Target, a YCII-related domain-containing protein from Actinomycetes: MKYAMLIFGDDREWSGLSPAEEQDAMKQVYDWYERWQPTGKIADGGAELQPRETAKTVRADGTGQPMISDGPYLELKEVIGAVVMLECDDIDEAARIAATWPLTAGMSALEVRPVMSREQL

Starting antibody Fv: VH: QVQLQQSGPRLVRPSQTLSLTCAISGDGKVTDTAAWSWIRQSPSRGLEWLGRTYYEGRWHDDYAVSVKSRITVNPDTSRNQFTLQLNSVTPEDTALYYCARAPLVFGRFTPMFTYWGQGTLVTVSS VL: QSALTQPASVSGSPGQSITISCTGTSSDIGLSNSVSWYQQHPDKAPKVLLYEVTIQKSGVSSRFSGSKSGNTASLTISGLQAEDQADYHCSSLDRNGLVVFGGGTKLTVL

Folding the sequences together gives this model.
Amino acid sequence: MKYAMLIFGDDREWSGLSPAEEQDAMKQVYDWYERWQPTGKIADGGAELQPRETAKTVRADGTGQPMISDGPYLELKEVIGAVVMLECDDIDEAARIAATWPLTAGMSALEVRPVMSREQL
Amino acid sequence: QVQLQQSGPRLVRPSQTLSLTCAISGDGKVTDTAAWSWIRQSPSRGLEWLGRTYYEGRWHDDYAVSVKSRITVNPDTSRNQFTLQLNSVTPEDTALYYCARAPLVFGRFTPMFTYWGQGTLVTVSS
Amino acid sequence: QSALTQPASVSGSPGQSITISCTGTSSDIGLSNSVSWYQQHPDKAPKVLLYEVTIQKSGVSSRFSGSKSGNTASLTISGLQAEDQADYHCSSLDRNGLVVFGGGTKLTVL
């Protein structure tokens, strides 16, 4: 069963890291992939997103016409920064795997949520 | 832990097809989020990456420009292995052939081959 | 074909530091930080030492360090030891995500 692992953080904290701090954080991310990828628990390699100011938000206006604005949907300290898809037996396993992700500056929280299966469509 | 075990002939005649197999065992599956590559080594050219196969929604492959017209890398999910086919070989294809695995990190390729097969010395000669 | 240029050989004495260069182009080494270094002893498969230019693979000694400037990456081995005698290879990605290797460097410990 697939689970979305959504990685949140303050991308301004990430961009403020020294080169040595950034390298250490990336080492921990690579170590996480080396730990889990051979187990088959990573459904795909995921995606790392660019900083929040590169986002566009699309909403309907009061007349039902699309409105496009700069920035993320919500103005929060922490924004989505990456997504990784997991292949797990249940949500508790997915959460245990997610709990091993390096929680460093700029990667402060994770949300894990089941993906709707094709059989539920 | 992933283990890669190679098999295939050590002698191939010119103009024939070189075929090698890399069996995956331990924790690894060919459908894992990794790139499965063939790399060869010779004294004159050093290490040379030939190509890869990988699964993301469907099977994909990428090949080095130098061999693109002659190479196929195929996954085999039922046997948990992947193969190299190199057509129309010449003596210049004589080399030590490796299969190797590199992770995809955030969906990006890496030149970080952490698991290697044992190597197969293939001689192309009459 | 070797897309990255390494010196064919280098040598050093125990305790010294040596540096191995790996020169590419703006389309590979100059493009991104996807640079790895490998150590290969005779009759063995290559072993990853460094990735992302500077990061030691887990279990690799801090005596192995890496850097990059422009189109040239460098591997430095400090406190040279007899067991460091091996071949060393660099690798990178090109703009299409294809892997390119250097020609290899034979390190002799005197």
């Amino acid at each position: 069963m697939k689970y979305a692992m959504l990685i949140f953080g303050d991308d301004r904290e990430w961009s403020g890291l020294s080169p040595a701090e950034e390298q250490d954080a990336m080492k921990q991310v690579y170590d996480w992939y080396e730990r889990w990828q051979p187990t088959g628990k990573i459904a795909d390699g995921g995606a790392e997103l660019q900083p929040r100011e590169t986002a566009k938000t699309v909403r309907a206006d009061g007349t039902g016409q699309p409105m496009i604005s700069d920035g993320p949907y919500l103005e929060l300290k922490e924004v989505i920064g990456a997504v990784v898809m997991l292949e797990c037996d249940d949500i508790d396993e997915a959460a245990r795997i997610a709990a091993t992700w390096p929680l460093t500056a700029g990667m402060s929280a994770l949300e894990v949520r089941p993906v709707m299966s094709r059989e539920q469509l | 832990q992933v283990q890669l075990q190679q098999s295939g002939p050590r002698l191939v005649r010119p103009s024939q097809t070189l075929s090698l197999t890399c069996a995956i065992s331990g924790d690894g599956k060919v459908t894992d989020t990794a790139a499965w590559s063939w790399i060869r080594q010779s004294p004159s050219r050093g290490l040379e990456w030939l190509g890869r196969t990988y699964y993301e929604g469907r099977w994909h492959d990428d090949y080095a420009v130098s061999v693109k017209s002659r190479i196929t890398v195929n996954p085999d999910t039922s046997r948990n292995q992947f193969t190299l086919q190199l057509n129309s070989v010449t003596p210049e294809d004589t080399a030590l052939y490796y299969c190797a695995r590199a992770p995809l990190v955030f969906g990006r390729f890496t030149p970080m081959f952490t698991y290697w097969g044992q190597g197969t010395l293939v001689t192309v000669s009459s | 074909q070797s897309a990255l240029t390494q010196p064919a050989s280098v040598s050093g004495s125990p305790g010294q530091s040596i540096t191995i260069s790996c020169t590419g182009t703006s389309s590979d080494i100059g493009l991104s930080n996807s640079v790895s270094w490998y150590q290969q002893h005779p009759d063995k498969a290559p072993k990853v030492l460094l990735y992302e230019v500077t990061i030691q693979k887990s279990g690799v000694s801090s005596r192995f360090s890496g850097s990059k400037s422009g189109n040239t990456a460098s591997l430095t081995i400090s406190g040279l030891q007899a067991e460091d005698q091996a071949d060393y290879h660099c690798s990178s990605l090109d703009r299409n995500g294809l892997v390119v290797f250097g020609g290899g460097t034979k390190l002799t410990v005197l």

The site comprises a helical stretch of the target from Q23 to T39, the loop and strand from G40 to E48, and nearby A82 to V84 and W101. Numbering is sequential along each chain. All structures and binding outcomes here are computed rather than measured. Each design mutates the working design, the best so far, and is compared with it.

## Design 1

Heavy-chain R101H/M112Q replaces an arginine hydrogen-bonded to target Q37 and a methionine lying against target Y30 and E34. Predicted binding worsens, and the starting design stays. Neither new side chain can be placed reliably, leaving the cause unresolved.

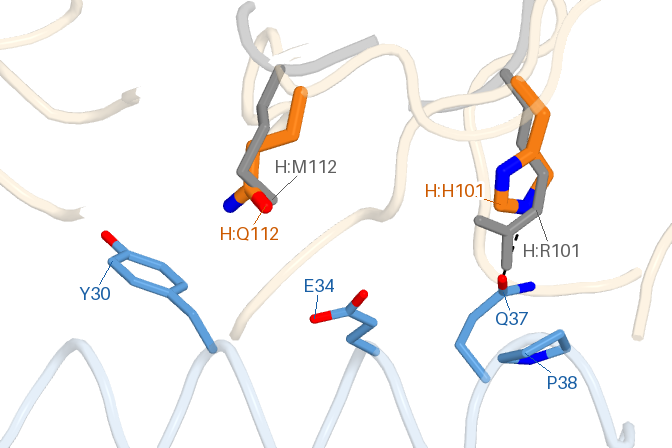
Heavy-chain R101H/M112Q, with old side chains in gray, new ones in orange, and target Y30, E34, Q37 and P38 in blue. Each close-up shows one of several predicted models, with close polar atoms joined by dashes; the text counts only contacts that most of the models share.

## Design 2

Heavy-chain F109L changes a CDR-H3 residue with no consistent target contact. The variant is predicted to bind better and becomes the working design. L109 also lacks consistent contact. Heavy-chain T33 gains a hydrogen bond to the target I42 backbone, while CDR-H3 loses backbone bonds to target G45 and G46, suggesting an indirect effect on how the loop sits.

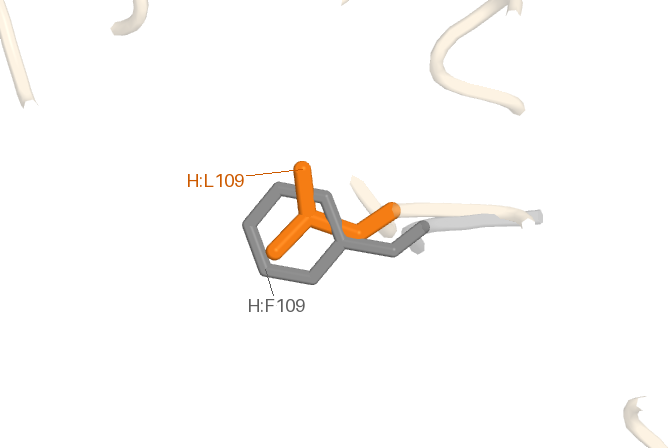
Heavy-chain F109L, with no target residue near enough to draw.

## Design 3

Heavy-chain L104I accompanies light-chain Q56R. The L104 backbone hydrogen-bonds to target Q37, and Q56 grazes target Q23 and K27. The mutant is a predicted step backward and is dropped. I104 keeps its bond and R56 grazes K27. Elsewhere, the hydrogen-bond changes of design 2 reverse and heavy-chain F106 loses target V84, so CDR-H3 may have shifted.

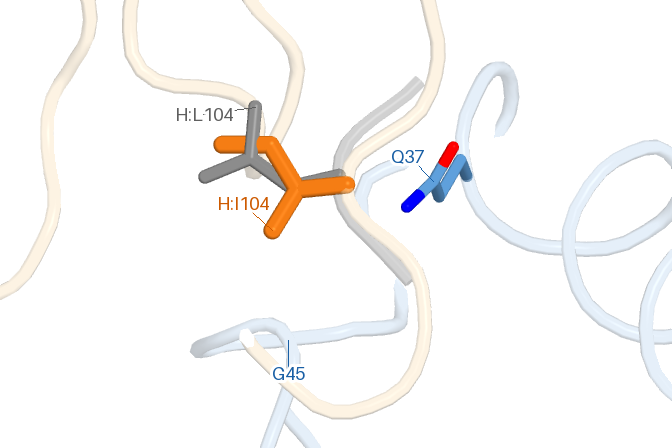
Heavy-chain L104I with target Q37 and G45.

## Design 4

Heavy-chain F106I removes a CDR-H3 ring nestled among target V29, A47, E48, A82, V84 and W101. Predicted binding worsens sharply, and F106 stays. Of those six, isoleucine packs only against E48. It adds backbone hydrogen bonds to target G45 and E48, but these apparently cannot compensate for leaving a largely hydrophobic pocket unfilled.

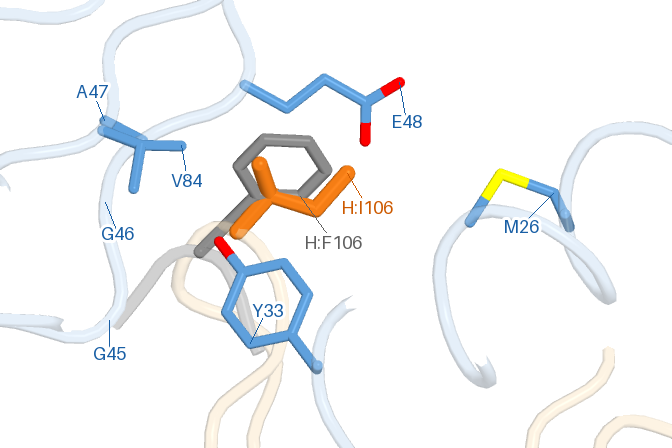
Heavy-chain F106I with target Y33, G45, A47, E48 and V84.

## Design 5

Heavy-chain A34G/M112L changes a CDR-H1 alanine without consistent contact and the CDR-H3 methionine on target Y30 and E34. The variant is predicted to bind better, and both mutations carry forward. G34 brushes target Q37, L112 keeps Y30, and heavy-chain T114 gains a hydrogen bond to E34. Glycine may ease the approach of CDR-H1 and leucine may suit the aromatic ring, but their effects are not separated.

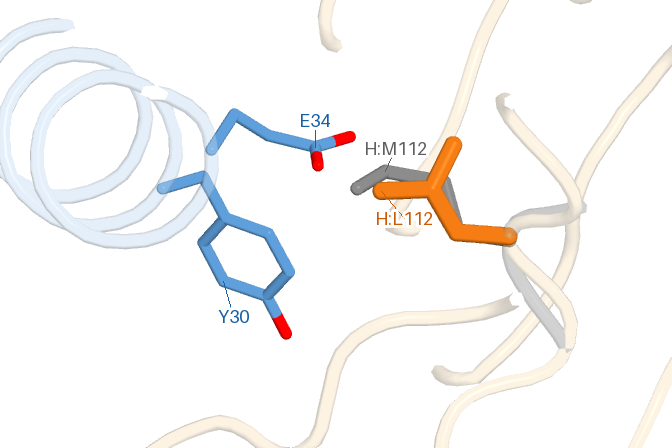
Heavy-chain M112L with target Y30 and E34.

## Design 6

Light-chain T54S trims a CDR-L2 residue that only skims target Q23. The predicted effect is neutral, so T54 stays. Serine hydrogen-bonds to Q23, but such a peripheral bond probably offers little over bonding to water.

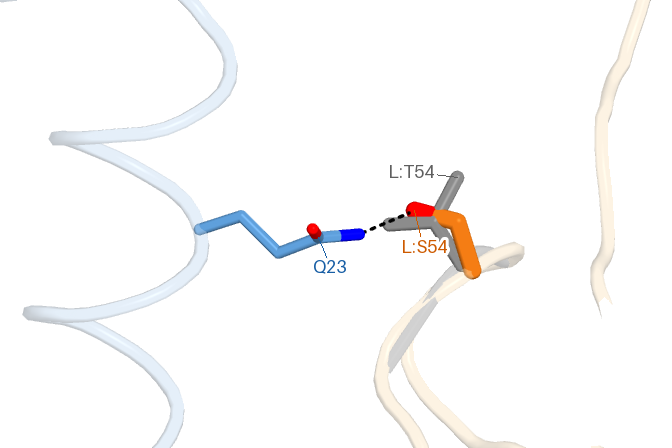
Light-chain T54S with target Q23.

## Design 7

Heavy-chain T114S is paired with light-chain Q56R. T114 both packs against and hydrogen-bonds to target E34, while Q56 grazes target K27. Computed binding worsens, and neither is kept. R56 still grazes K27; S114 retains the bond but loses the packing, suggesting a role for the threonine methyl group.

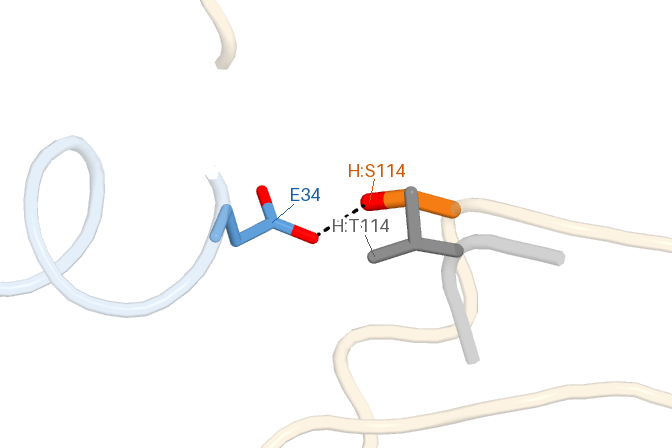
Heavy-chain T114S with target E34.

## Design 8

Heavy-chain L104Q joins light-chain Y51R. L104 bonds to target Q37 through its backbone, and framework Y51 rests on target Y30. The variant is a far worse predicted binder and is discarded. Q104 keeps the backbone bond. R51 still meets Y30 and forms salt bridges with target D31 and E34, but approaches target K27. Charge repulsion, lost aromatic packing or the polar glutamine could each contribute.

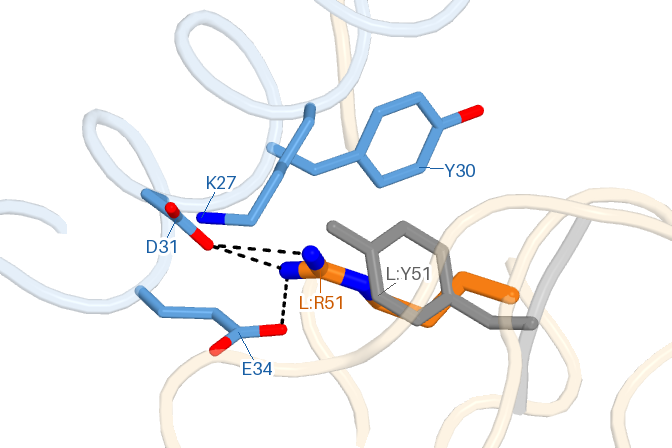
Light-chain Y51R with target K27, Y30, D31 and E34.

## Design 9

Heavy-chain Y115F comes with light-chain E52Y. Y115 lightly contacts target P38, while E52 lies against target M26 and Y30 and hydrogen-bonds to the latter. The mutant is a predicted setback and is not retained. F115 has no consistent contact. Y52 keeps the packing but bonds to target E22 instead of Y30, possibly a poor exchange; several CDR-H1 contacts also disappear.

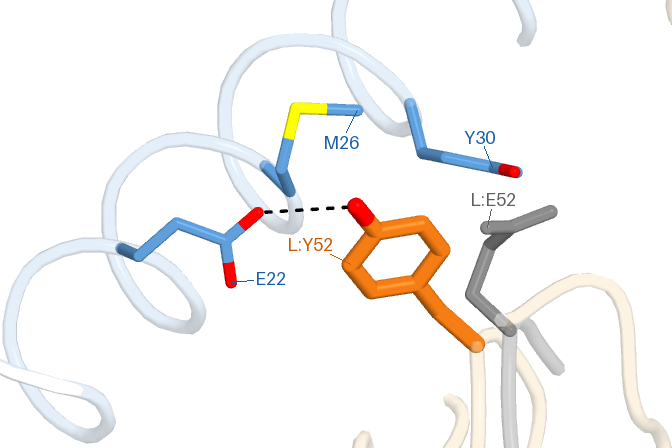
Light-chain E52Y with target E22, M26 and Y30.

## Design 10

Heavy-chain Y55H alters a CDR-H2 ring resting on target D44. Predicted binding holds, and Y55 stays. Histidine loses the contact, which therefore seems to contribute little.

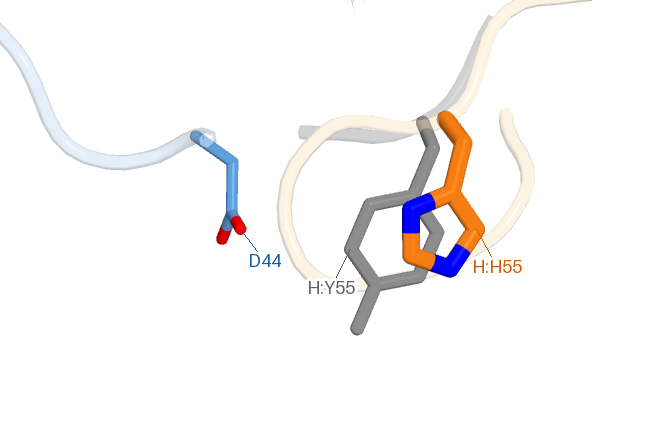
Heavy-chain Y55H with target D44.

## Design 11

Heavy-chain T33V/R101Y replaces a threonine that hydrogen-bonds to target Q37 and the I42 backbone, and an arginine now against target P38. The variant is predicted to bind far worse and is dropped. V33 packs against target Q37, I42 and A43, and Y101 bonds to Q37. Valine resembles threonine in shape but lacks its hydroxyl, a plausible cost, although the arginine's loss may also matter.

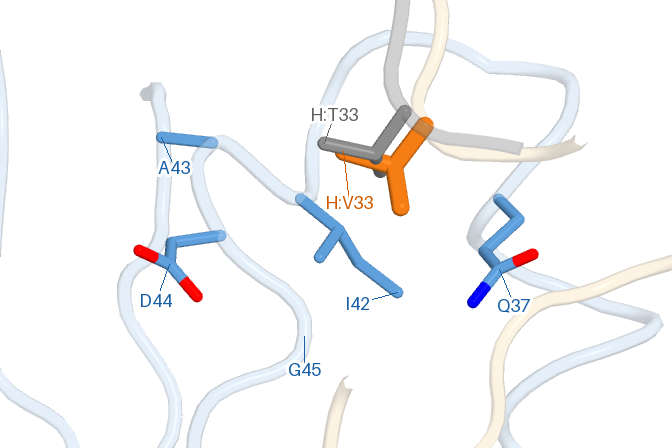
Heavy-chain T33V with target Q37, I42, A43 and D44.

## Design 12

Heavy-chain G34T adds a side chain where glycine brushes target Q37. The mutant is a computed step backward, so G34 stays. T34 packs against Q37, but heavy-chain T33 loses its side-chain bond there and heavy-chain G28 loses its backbone bond to target P38. The added bulk probably displaces CDR-H1.

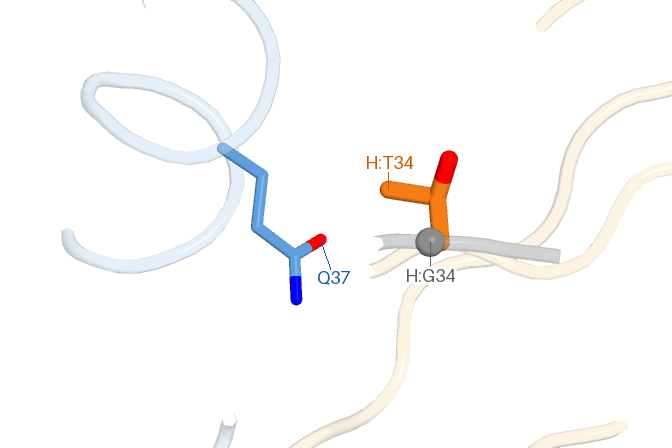
Heavy-chain G34T with target Q37.

## Design 13

Light-chain Q56R alone changes the CDR-L2 glutamine that grazes target K27. Modelled binding holds, and Q56 stays. Arginine makes equally little contact. This points to heavy-chain L104I and T114S as the likelier liabilities in designs 3 and 7, although design 3 has a different background.

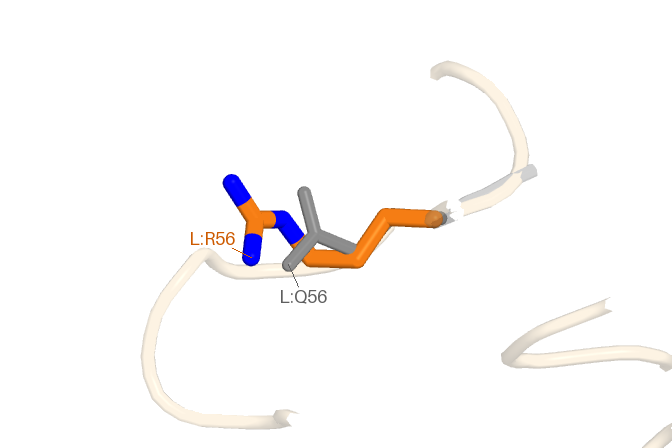
Light-chain Q56R, with no target residue near enough to draw.

## Design 14

Heavy-chain T110S trims a CDR-H3 residue in marginal contact with target Y30. The variant is predicted to bind neither better nor worse and is not adopted. Serine has no consistent contact, and the salt bridge from light-chain K57 to target E34 lapses, suggesting that neither interaction is essential.

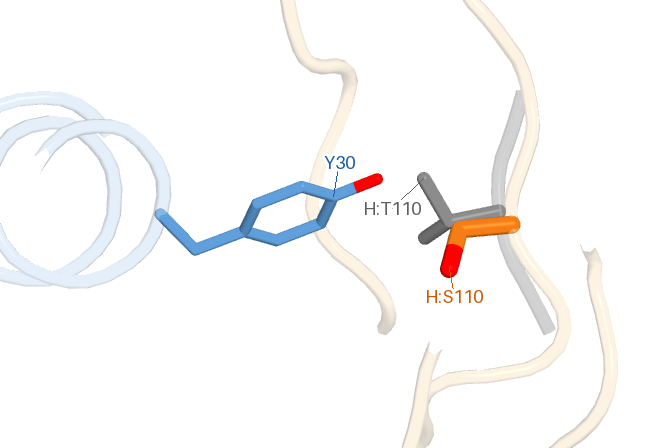
Heavy-chain T110S with target Y30.

## Design 15

Heavy-chain G28A/D32S changes two CDR-H1 residues: G28 shares a backbone hydrogen bond with target P38, and D32 lies against target G40. The mutant is a predicted improvement and becomes the working design. Both new residues pack against P38, whose backbone now bonds to S32 and to the backbone of heavy-chain K29. The pair seems to fit the loop more closely around the proline, though neither can be credited alone.

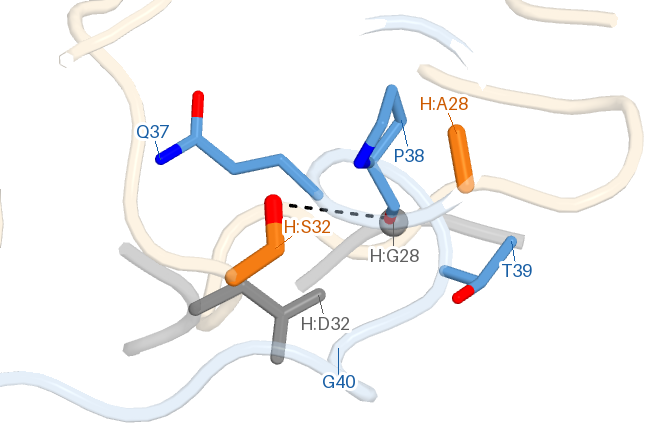
Heavy-chain G28A/D32S with target Q37, P38, T39 and G40.

## Design 16

Heavy-chain G34L/F106I replaces the glycine beside target Q37 and the ring in the hydrophobic pocket. Predicted binding falls steeply, and both are rejected. L34 packs against Q37, while I106 reaches target Y33, E48 and W101 but misses V29, A47, A82 and V84. Designs 4 and 12 suggest that both mutations carry a cost.

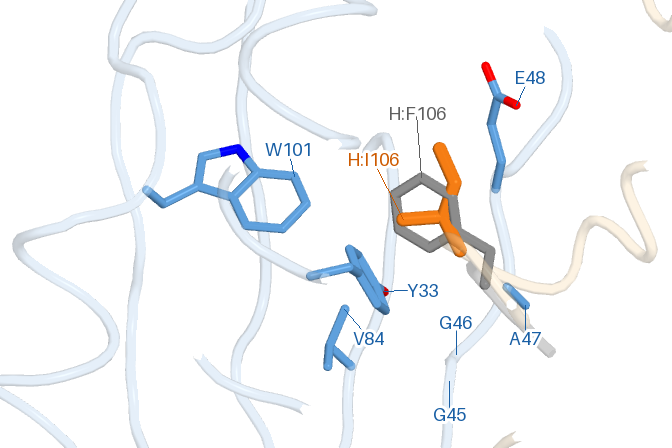
Heavy-chain F106I with target Y33, A47, E48, V84 and W101.

## Design 17

Heavy-chain A28G/P103I changes the alanine on target P38 and a CDR-H3 proline on target E34. The variant is a much worse predicted binder, leaving the working design unchanged. G28 only skims P38. I103 spreads across target Y30, Y33 and E34, but CDR-H2 loses contacts with target D44. Losing proline's rigidity may reshape CDR-H3, compounding the reduced packing at P38.

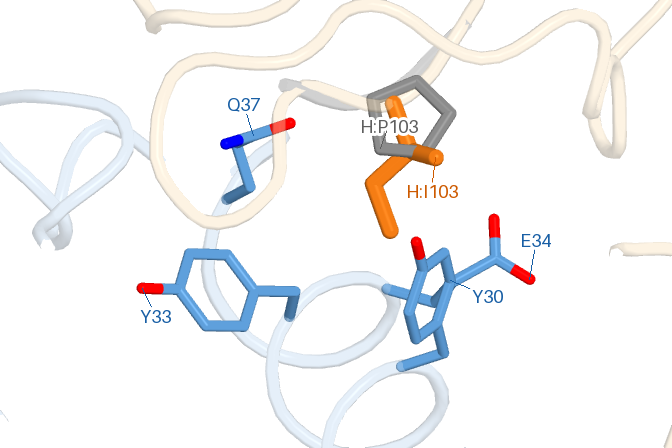
Heavy-chain P103I with target Y30, Y33, E34 and Q37.

## Final design and target preferences

The overall best is design 15, carrying heavy-chain G28A/D32S/A34G/F109L/M112L. It is predicted to bind far better than the start, with a confidently modelled interface.

Final sequences: VH: QVQLQQSGPRLVRPSQTLSLTCAISGDAKVTSTGAWSWIRQSPSRGLEWLGRTYYEGRWHDDYAVSVKSRITVNPDTSRNQFTLQLNSVTPEDTALYYCARAPLVFGRLTPLFTYWGQGTLVTVSS VL: QSALTQPASVSGSPGQSITISCTGTSSDIGLSNSVSWYQQHPDKAPKVLLYEVTIQKSGVSSRFSGSKSGNTASLTISGLQAEDQADYHCSSLDRNGLVVFGGGTKLTVL

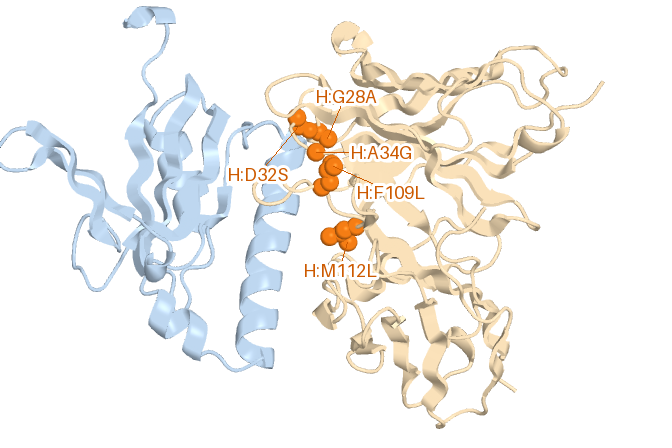
The final complex, with the target in pale blue, the binder in pale orange, and side chains differing from the start as orange spheres.

The predictions favor an aromatic anchor at heavy-chain 106, filling the pocket around target V29, A82, V84 and W101. Along target Q37 to I42, they favor a compact CDR-H1: heavy-chain A28 and S32 around the proline, a hydroxyl at 33 and glycine at 34. Leucine is preferred to phenylalanine at heavy-chain 109, probably indirectly.

On the less direct evidence of paired mutations, target Y30 suits heavy-chain L112 and light-chain Y51 and E52, while target E34 and Q37 suit heavy-chain R101, P103, L104 and T114. The predictions disfavor isoleucine at heavy-chain 106, bulk at heavy-chain 34 and possibly positive charge at light-chain 51. Extra polar contacts are no reliable substitute for a filled pocket and closely fitting loops.